# Side-chain replacements in a minibinder against a YCII-related domain-containing protein

The target was a YCII-related domain-containing protein from Alphaproteobacteria.

Target sequence: MLFAIARRDKPGMAEKRVELLGAHAEYQKGFMDRITFGGGLVADGTDVENFVYGPDGIREVTGNILILDVPNRADAEAFHANDPYTLGGIFELAIIEPFLQRVPPITSE

Starting binder sequence: ERFLRFLPDAERRRVRLARRVIESAAQSGNPDFRAAGRRLRRLLRRARGSGDPAEVRAIVAEMKAILDDATDRFMPPI

Predicted starting complex, target first:
Amino acid sequence: MLFAIARRDKPGMAEKRVELLGAHAEYQKGFMDRITFGGGLVADGTDVENFVYGPDGIREVTGNILILDVPNRADAEAFHANDPYTLGGIFELAIIEPFLQRVPPITSE
Amino acid sequence: ERFLRFLPDAERRRVRLARRVIESAAQSGNPDFRAAGRRLRRLLRRARGSGDPAEVRAIVAEMKAILDDATDRFMPPI
Repeated sequence: MLFAIARRDKPGMAEKRVELLGAHAEYQKGFMDRITFGGGLVADGTDVENFVYGPDGIREVTGNILILDVPNRADAEAFHANDPYTLGGIFELAIIEPFLQRVPPITSE
Repeated sequence: ERFLRFLPDAERRRVRLARRVIESAAQSGNPDFRAAGRRLRRLLRRARGSGDPAEVRAIVAEMKAILDDATDRFMPPI
């Protein structure tokens, strides 16, 4: 079942994101086979075509959106709750809801 | 994909990840990422063409190292 997870940072979290990047990366690595879509939120005018990942790039990220394939809401809530970014207090807003994908259409195996 | 029907869930998820990586790599300008995508595509073709469940599972196991490297290098989390 798909869940949309959308998160927005509190103001001034850039250095906290850098501090927690390694822990967050290790945490999310275990879910890569269940994240069907995802990305970071950035300000208008960000040069996304030449975006440089790593500590410098992560300072420009102010939230994220992902689609998670898990059995139920409790698993989606746990995924968010156990994220080192969440535990570090980065997010001011988190939306977790079942996701009805229309574009692109879902294809069977 | 008929060959997926008999795979454990974890191996089935690995094949789904391989398909996503193949798609992402095809759109990339990075030659190393494109090469990883091509190697995964060849493995996927071999798995589809195999009639042997043991061979399919071995091919899916071979995907793991390529996927771990490609996701780490070219698909950083945010």

All structures and effects on binding were computed, and none was measured experimentally.

## Trial 1: R16H+L17V+D72Q

R16H+L17V+D72Q, in binder helices 2 and 4, was predicted to disfavor binding relative to the starting design, the first baseline. The replacements removed two charges and shortened a hydrophobic side chain. Neither design could be placed reliably on the target, so contacts offered no explanation.

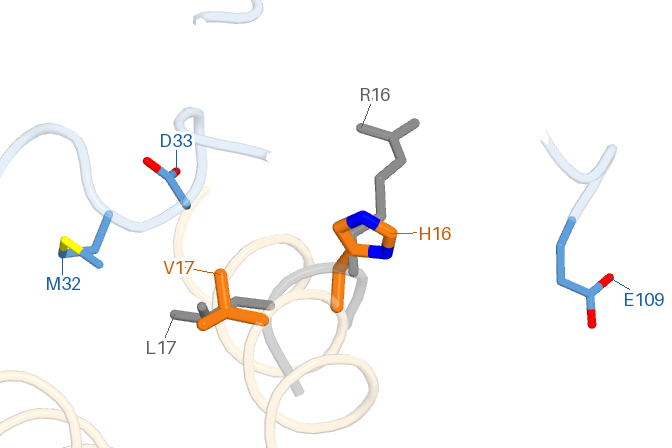
L17V and R16H near target M32, D33 and E109, with old side chains in gray, new ones in orange and target residues in blue. Dashes in these pictures mark polar contacts in a single prediction; the description keeps to bonds found in a majority of the models.

## Trial 2: E1W+L4Y+D72I

Versus the baseline, the E1W+L4Y+D72I variant was probably the weaker binder. Aromatic rings near the N-terminus and a hydrophobic residue in helix 4 left the binding mode unresolved.

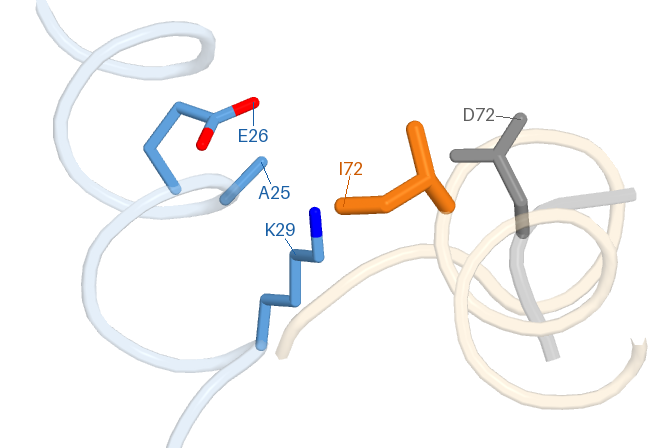
D72I near target A25, E26 and K29.

## Trial 3: R13N+D72Q+P76F

Binding was modelled for R13N+D72Q+P76F, which hurt it. Neutral amides replaced charges in helices 2 and 4, and the C-terminal tail lost a proline. Again, no dependable complex emerged.

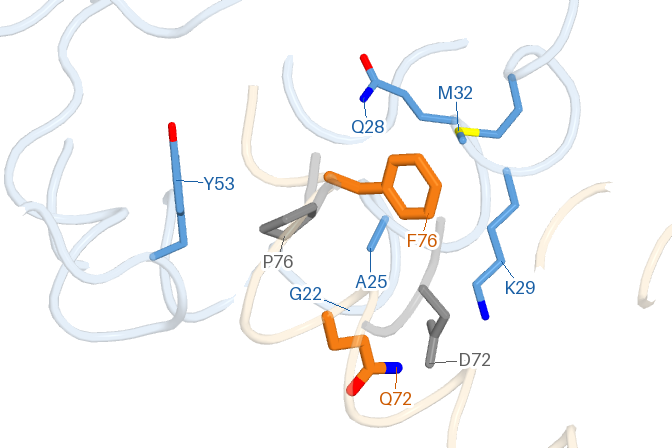
P76F and D72Q with target A25, Q28, K29, M32 and Y53.

## Trial 4: I78R

Compared with the baseline, the binder carrying I78R showed a loss of predicted affinity. Its last side chain changed from hydrophobic to positively charged, and its placement remained too uncertain to interpret.

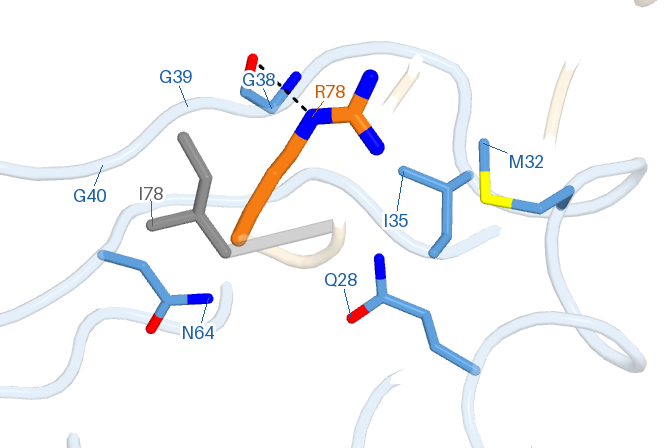
I78R among target Q28, G38, G39, G40 and N64.

## Trial 5: T71I

The T71I variant was assessed next, and its predicted binding was far stronger than the baseline's. The binder now adopted a defined pose, with I71 in helix 4 resting against target K29 and M32. Isoleucine probably suited the methionine and the hydrocarbon part of the lysine better than the smaller, polar threonine. This variant became the baseline.

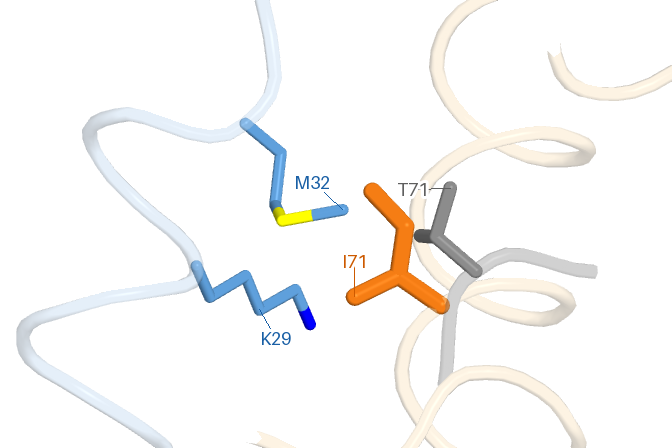
T71I beside target K29 and M32.

## Trial 6: R13A+D72E+I78M

R13A+D72E+I78M, within the binding region, was predicted to strongly disfavor binding. In the baseline, binder R13 and D72 formed salt bridges with target D33 and K29, respectively. Binder I78 lay against target G38, G39 and L66, its backbone hydrogen-bonded to target Q28 and N64. The variant lacked a reliable pose, and no single replacement could be blamed.

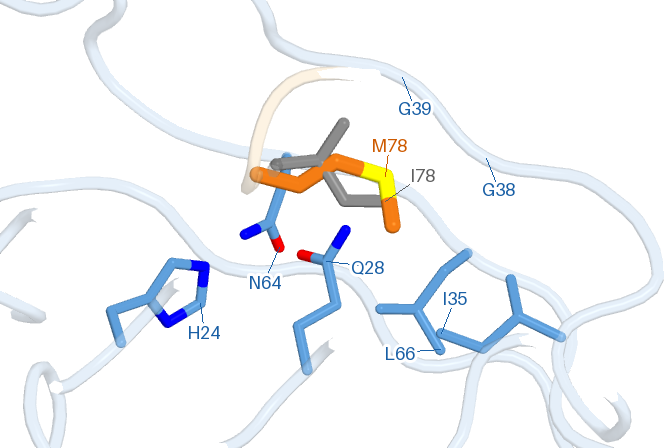
I78M among target Q28, G38, G39, N64 and L66.

## Trial 7: R13D+L17R+R20Y

Versus the baseline, R13D+L17R+R20Y was probably a much weaker binder. Helix 2 had paired R13 with target D33, set L17 against target M32 and D33, and hydrogen-bonded R20 to the backbone of target M32. An acid facing another acid, a charge at a hydrophobic contact, or the missing arginine donor could each have contributed to the loss of a defined pose.

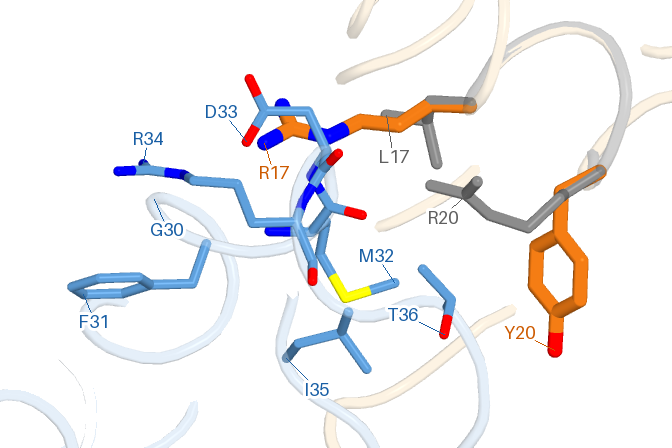
R20Y and L17R, overlaid on the baseline pose, near target M32, D33, R34 and T36.

## Trial 8: E1Y+P77I+I78N

Binding was computed for E1Y+P77I+I78N, which hurt it greatly. Binder E1 had touched target E109, and binder P77 had sat against target L21, H24 and A25. The variant could not be positioned with confidence. Polar asparagine may have matched target L66 poorly, although that replacement was not isolated.

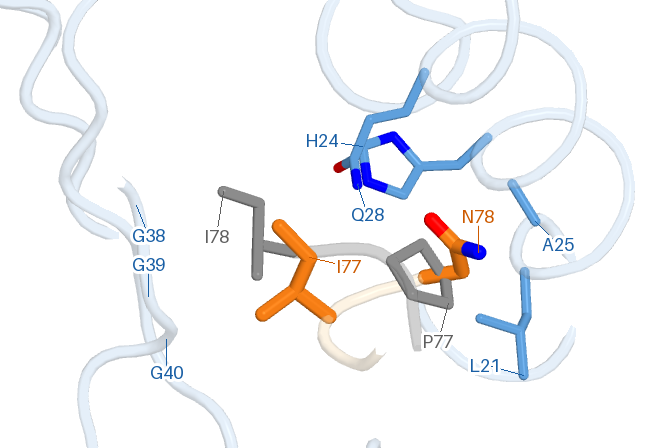
I78N and P77I, overlaid on the baseline pose, near target L21, H24, A25, G38 and G39.

## Trial 9: I71Y

Compared with the baseline, the binder carrying I71Y showed essentially no change in predicted affinity. Tyrosine kept the packing against target K29 and M32 and added hydrogen bonds to the backbone of target A25 and K29, while the tail traded some contacts for others. The shared packing therefore seemed to matter more than the added bonds. I71 was retained.

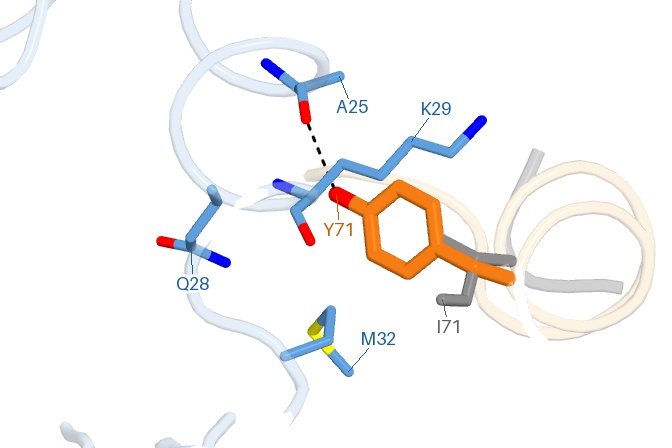
I71Y beside target A25, Q28, K29 and M32.

## Trial 10: P77S

For the P77S variant, predicted binding was stronger than the baseline's. Serine stayed against target A25 but gave up target L21 and H24. Binder I78 shifted from target G38 and L66 to G40 and Y53, losing its backbone hydrogen bond to target Q28. A more flexible tail may have let the isoleucine settle more favorably. P77S joined T71I in the baseline.

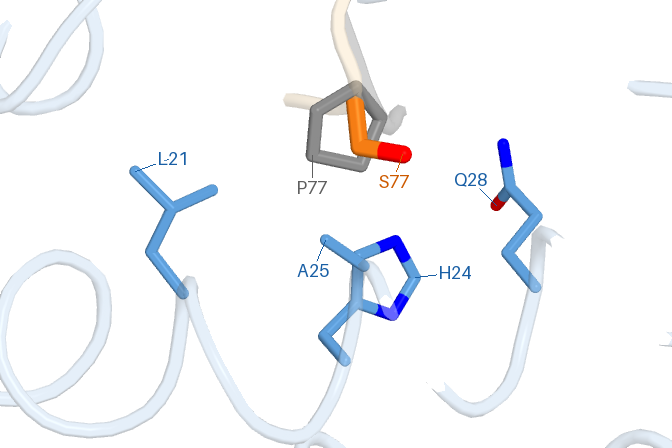
P77S near target L21, H24, A25 and Q28.

## Trial 11: D68Y+P76M+I78Y

D68Y+P76M+I78Y, in helix 4 and the tail, was predicted to disfavor binding heavily. In the baseline, binder D68 met target K29, binder P76 met target Y53, and binder I78 nestled against target G40, Y53 and I58. With all three enlarged, no clear binding mode remained, and their individual effects could not be separated.

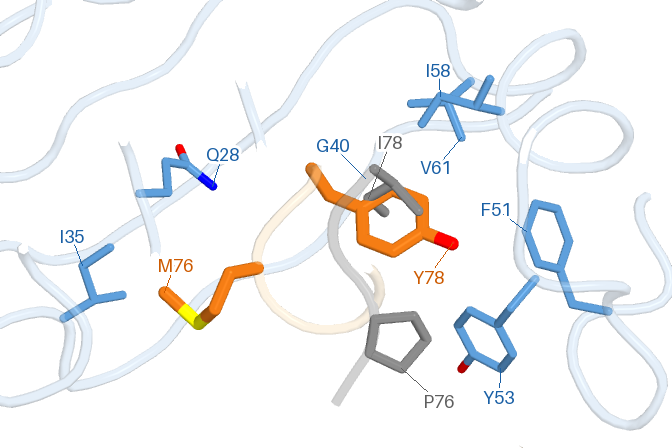
I78Y and P76M with target Q28, G40, Y53, I58 and V61.

## Trial 12: D68K

Versus the baseline, the D68K variant was probably the weaker binder by a wide margin. The helix 4 aspartate had lain against target K29, and reversing its charge left the pose uncertain. Repulsion between the lysines was a plausible cause.

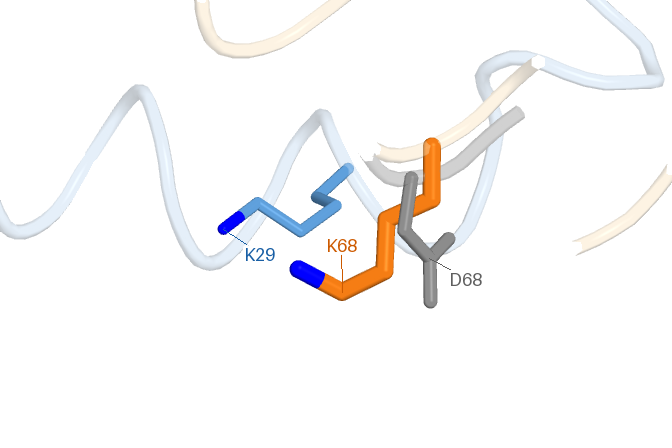
D68K beside target K29.

## Trial 13: E1R

Binding was modelled for E1R, which hurt it. The N-terminal glutamate had been close to the like-charged target E109, whereas arginine found no lasting partner. Binder R16 also gained a salt bridge with target E109. These apparently favorable changes did not explain the result.

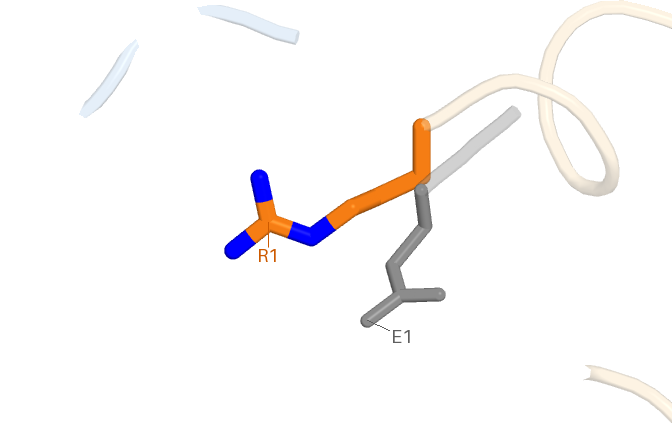
E1R, with the earlier binder overlaid on the new pose and no target residue near enough to draw.

## Trial 14: R13A

Compared with the baseline, the binder carrying R13A showed a large loss of predicted affinity. Alanine still touched target D33 but lost the salt bridge to it and the contact with target R34. The arginine's charge pairing and reach from helix 2 apparently outweighed any repulsion from target R34.

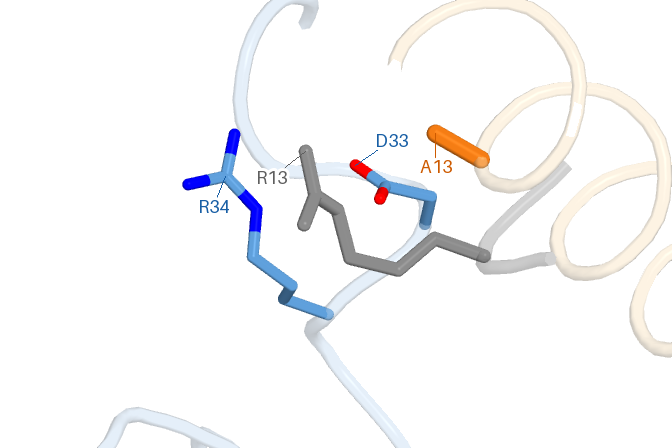
R13A beside target D33 and R34.

## Trial 15: P76V

When P76V was assessed, its computed binding was far weaker than the baseline's. Proline had leaned on target Y53, and with valine the binder had no dependable placement. The proline ring probably suited the aromatic surface, restrained the tail, or both.

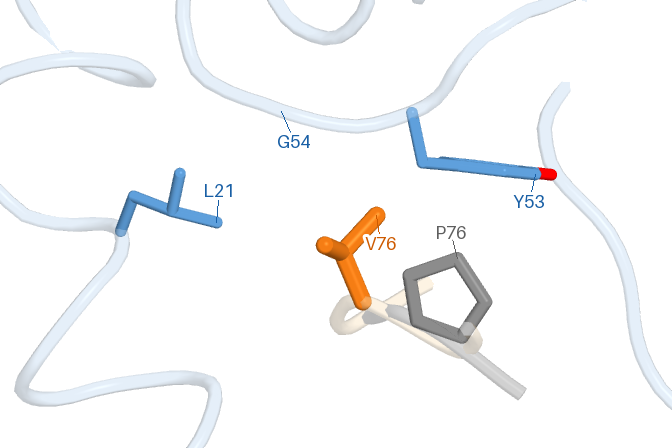
P76V near target L21, Y53 and G54.

## Trial 16: E1G

E1G, at the binder's N-terminus, had a roughly neutral predicted influence on binding. Glycine removed the like charge near target E109 and made no persistent contact, suggesting that this repulsion cost little. E1 stayed in the baseline.

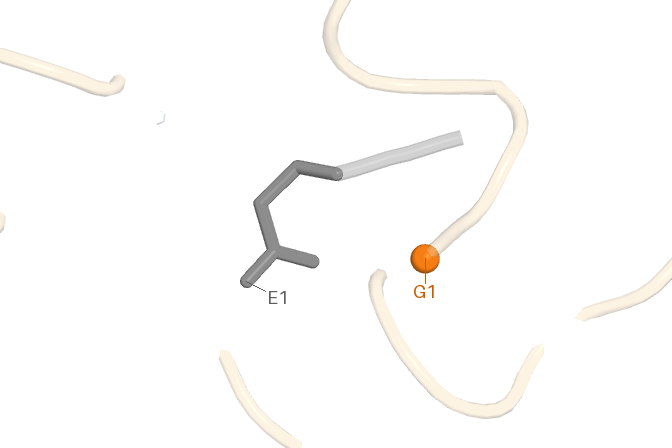
E1G, with the earlier binder overlaid on the new pose and no target residue within drawing range.

## Trial 17: I71T+S77P+I78V

Versus the baseline, I71T+S77P+I78V was probably a far weaker binder. Threonine touched target M32 but not K29, which also lost its contact with binder D68. Proline met target H24, A25 and Q28. Valine reached only target G39, forfeiting isoleucine's packing and its backbone hydrogen bonds to target R17 and Y85. Undoing T71I likely contributed, given trial 5, but the tail changes may have as well.

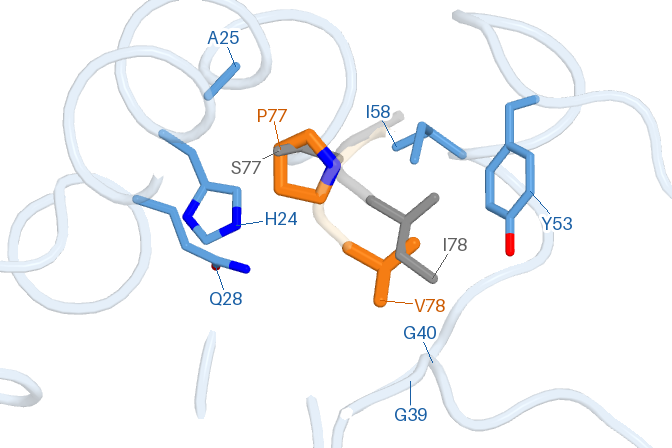
I78V and S77P with target H24, A25, Q28, G39, G40 and Y53.

## Trial 18: G51D+S77P+I78F

Binding was computed for G51D+S77P+I78F, which helped it. Binder loop position 51 had no stable target contact before or after, and proline, like serine, touched target A25. Phenylalanine left isoleucine's site at target G40, Y53 and I58 to lie against target Q28, G38, G39, N64 and L66, with backbone hydrogen bonds to target R17, Q28 and N64. Binder M75 also gained contact with target M32.

The flat ring plausibly suited the space over the glycines, although no variant isolated its effect. All three replacements entered the baseline.

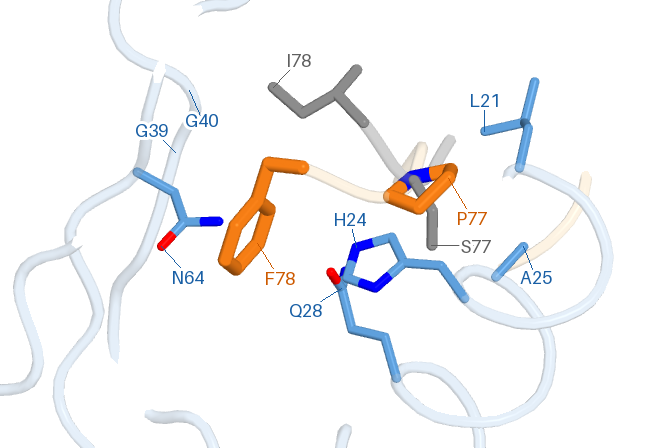
I78F and S77P with target A25, Q28, G39, G40 and N64.

## Trial 19: L4F+R13K+P77T

Compared with the baseline, the binder carrying L4F+R13K+P77T showed a steep loss of predicted affinity. Binder L4 had only grazed target E109, while binder R13 had paired with target D33 and binder P77 had rested on target A25. Although lysine preserved the positive charge, the pose became uncertain, and the cause could not be traced to one replacement.

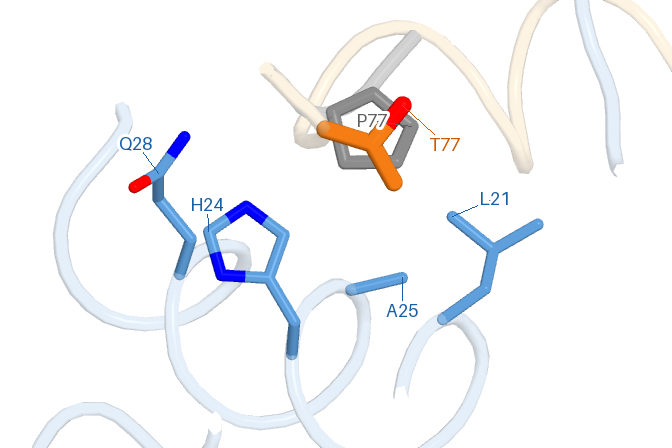
P77T near target L21, H24, A25 and Q28.

## Final design: G51D+T71I+I78F

The best design came from trial 18 and was predicted to bind far better than the starting design, with a well-defined interface.

Final binder sequence: ERFLRFLPDAERRRVRLARRVIESAAQSGNPDFRAAGRRLRRLLRRARGSDDPAEVRAIVAEMKAILDDAIDRFMPPF

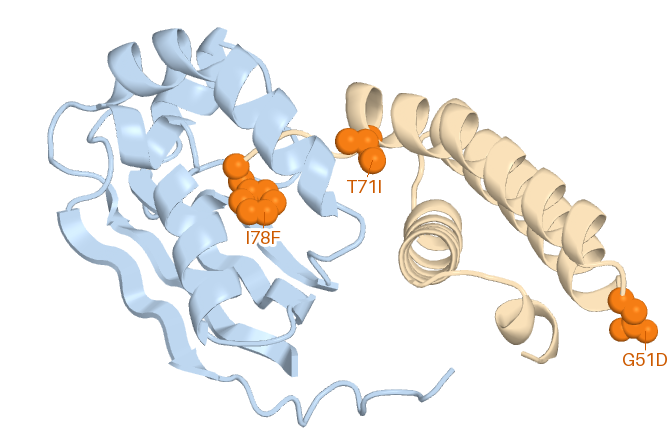
The final complex, with the target in pale blue, the binder in pale orange and the G51D, T71I and I78F side chains as orange spheres.

## What the predictions favored

In binder helix 4, the predictions favored a sizeable side chain at position 71, isoleucine or tyrosine, covering target K29 and M32. Acidic binder D68 and D72 complemented the same lysine. In helix 2, they favored arginine at position 13, paired with target D33. Binder L17 against target M32, binder R16 and R19 bridging to target E109, and binder R20 bonding to the backbone of target D33 extended this face, though none was varied alone.

In the tail, the predictions favored proline at position 76 against target Y53. Positions 77 and 78 appeared coupled: serine outperformed proline beside isoleucine, yet the best design combined proline with a phenylalanine lying over target G38, G39 and L66.

The clearest changes to avoid were alanine at binder position 13, lysine at 68, threonine at 71 and valine at 76. Arginine at either terminus was also disfavored, though less severely.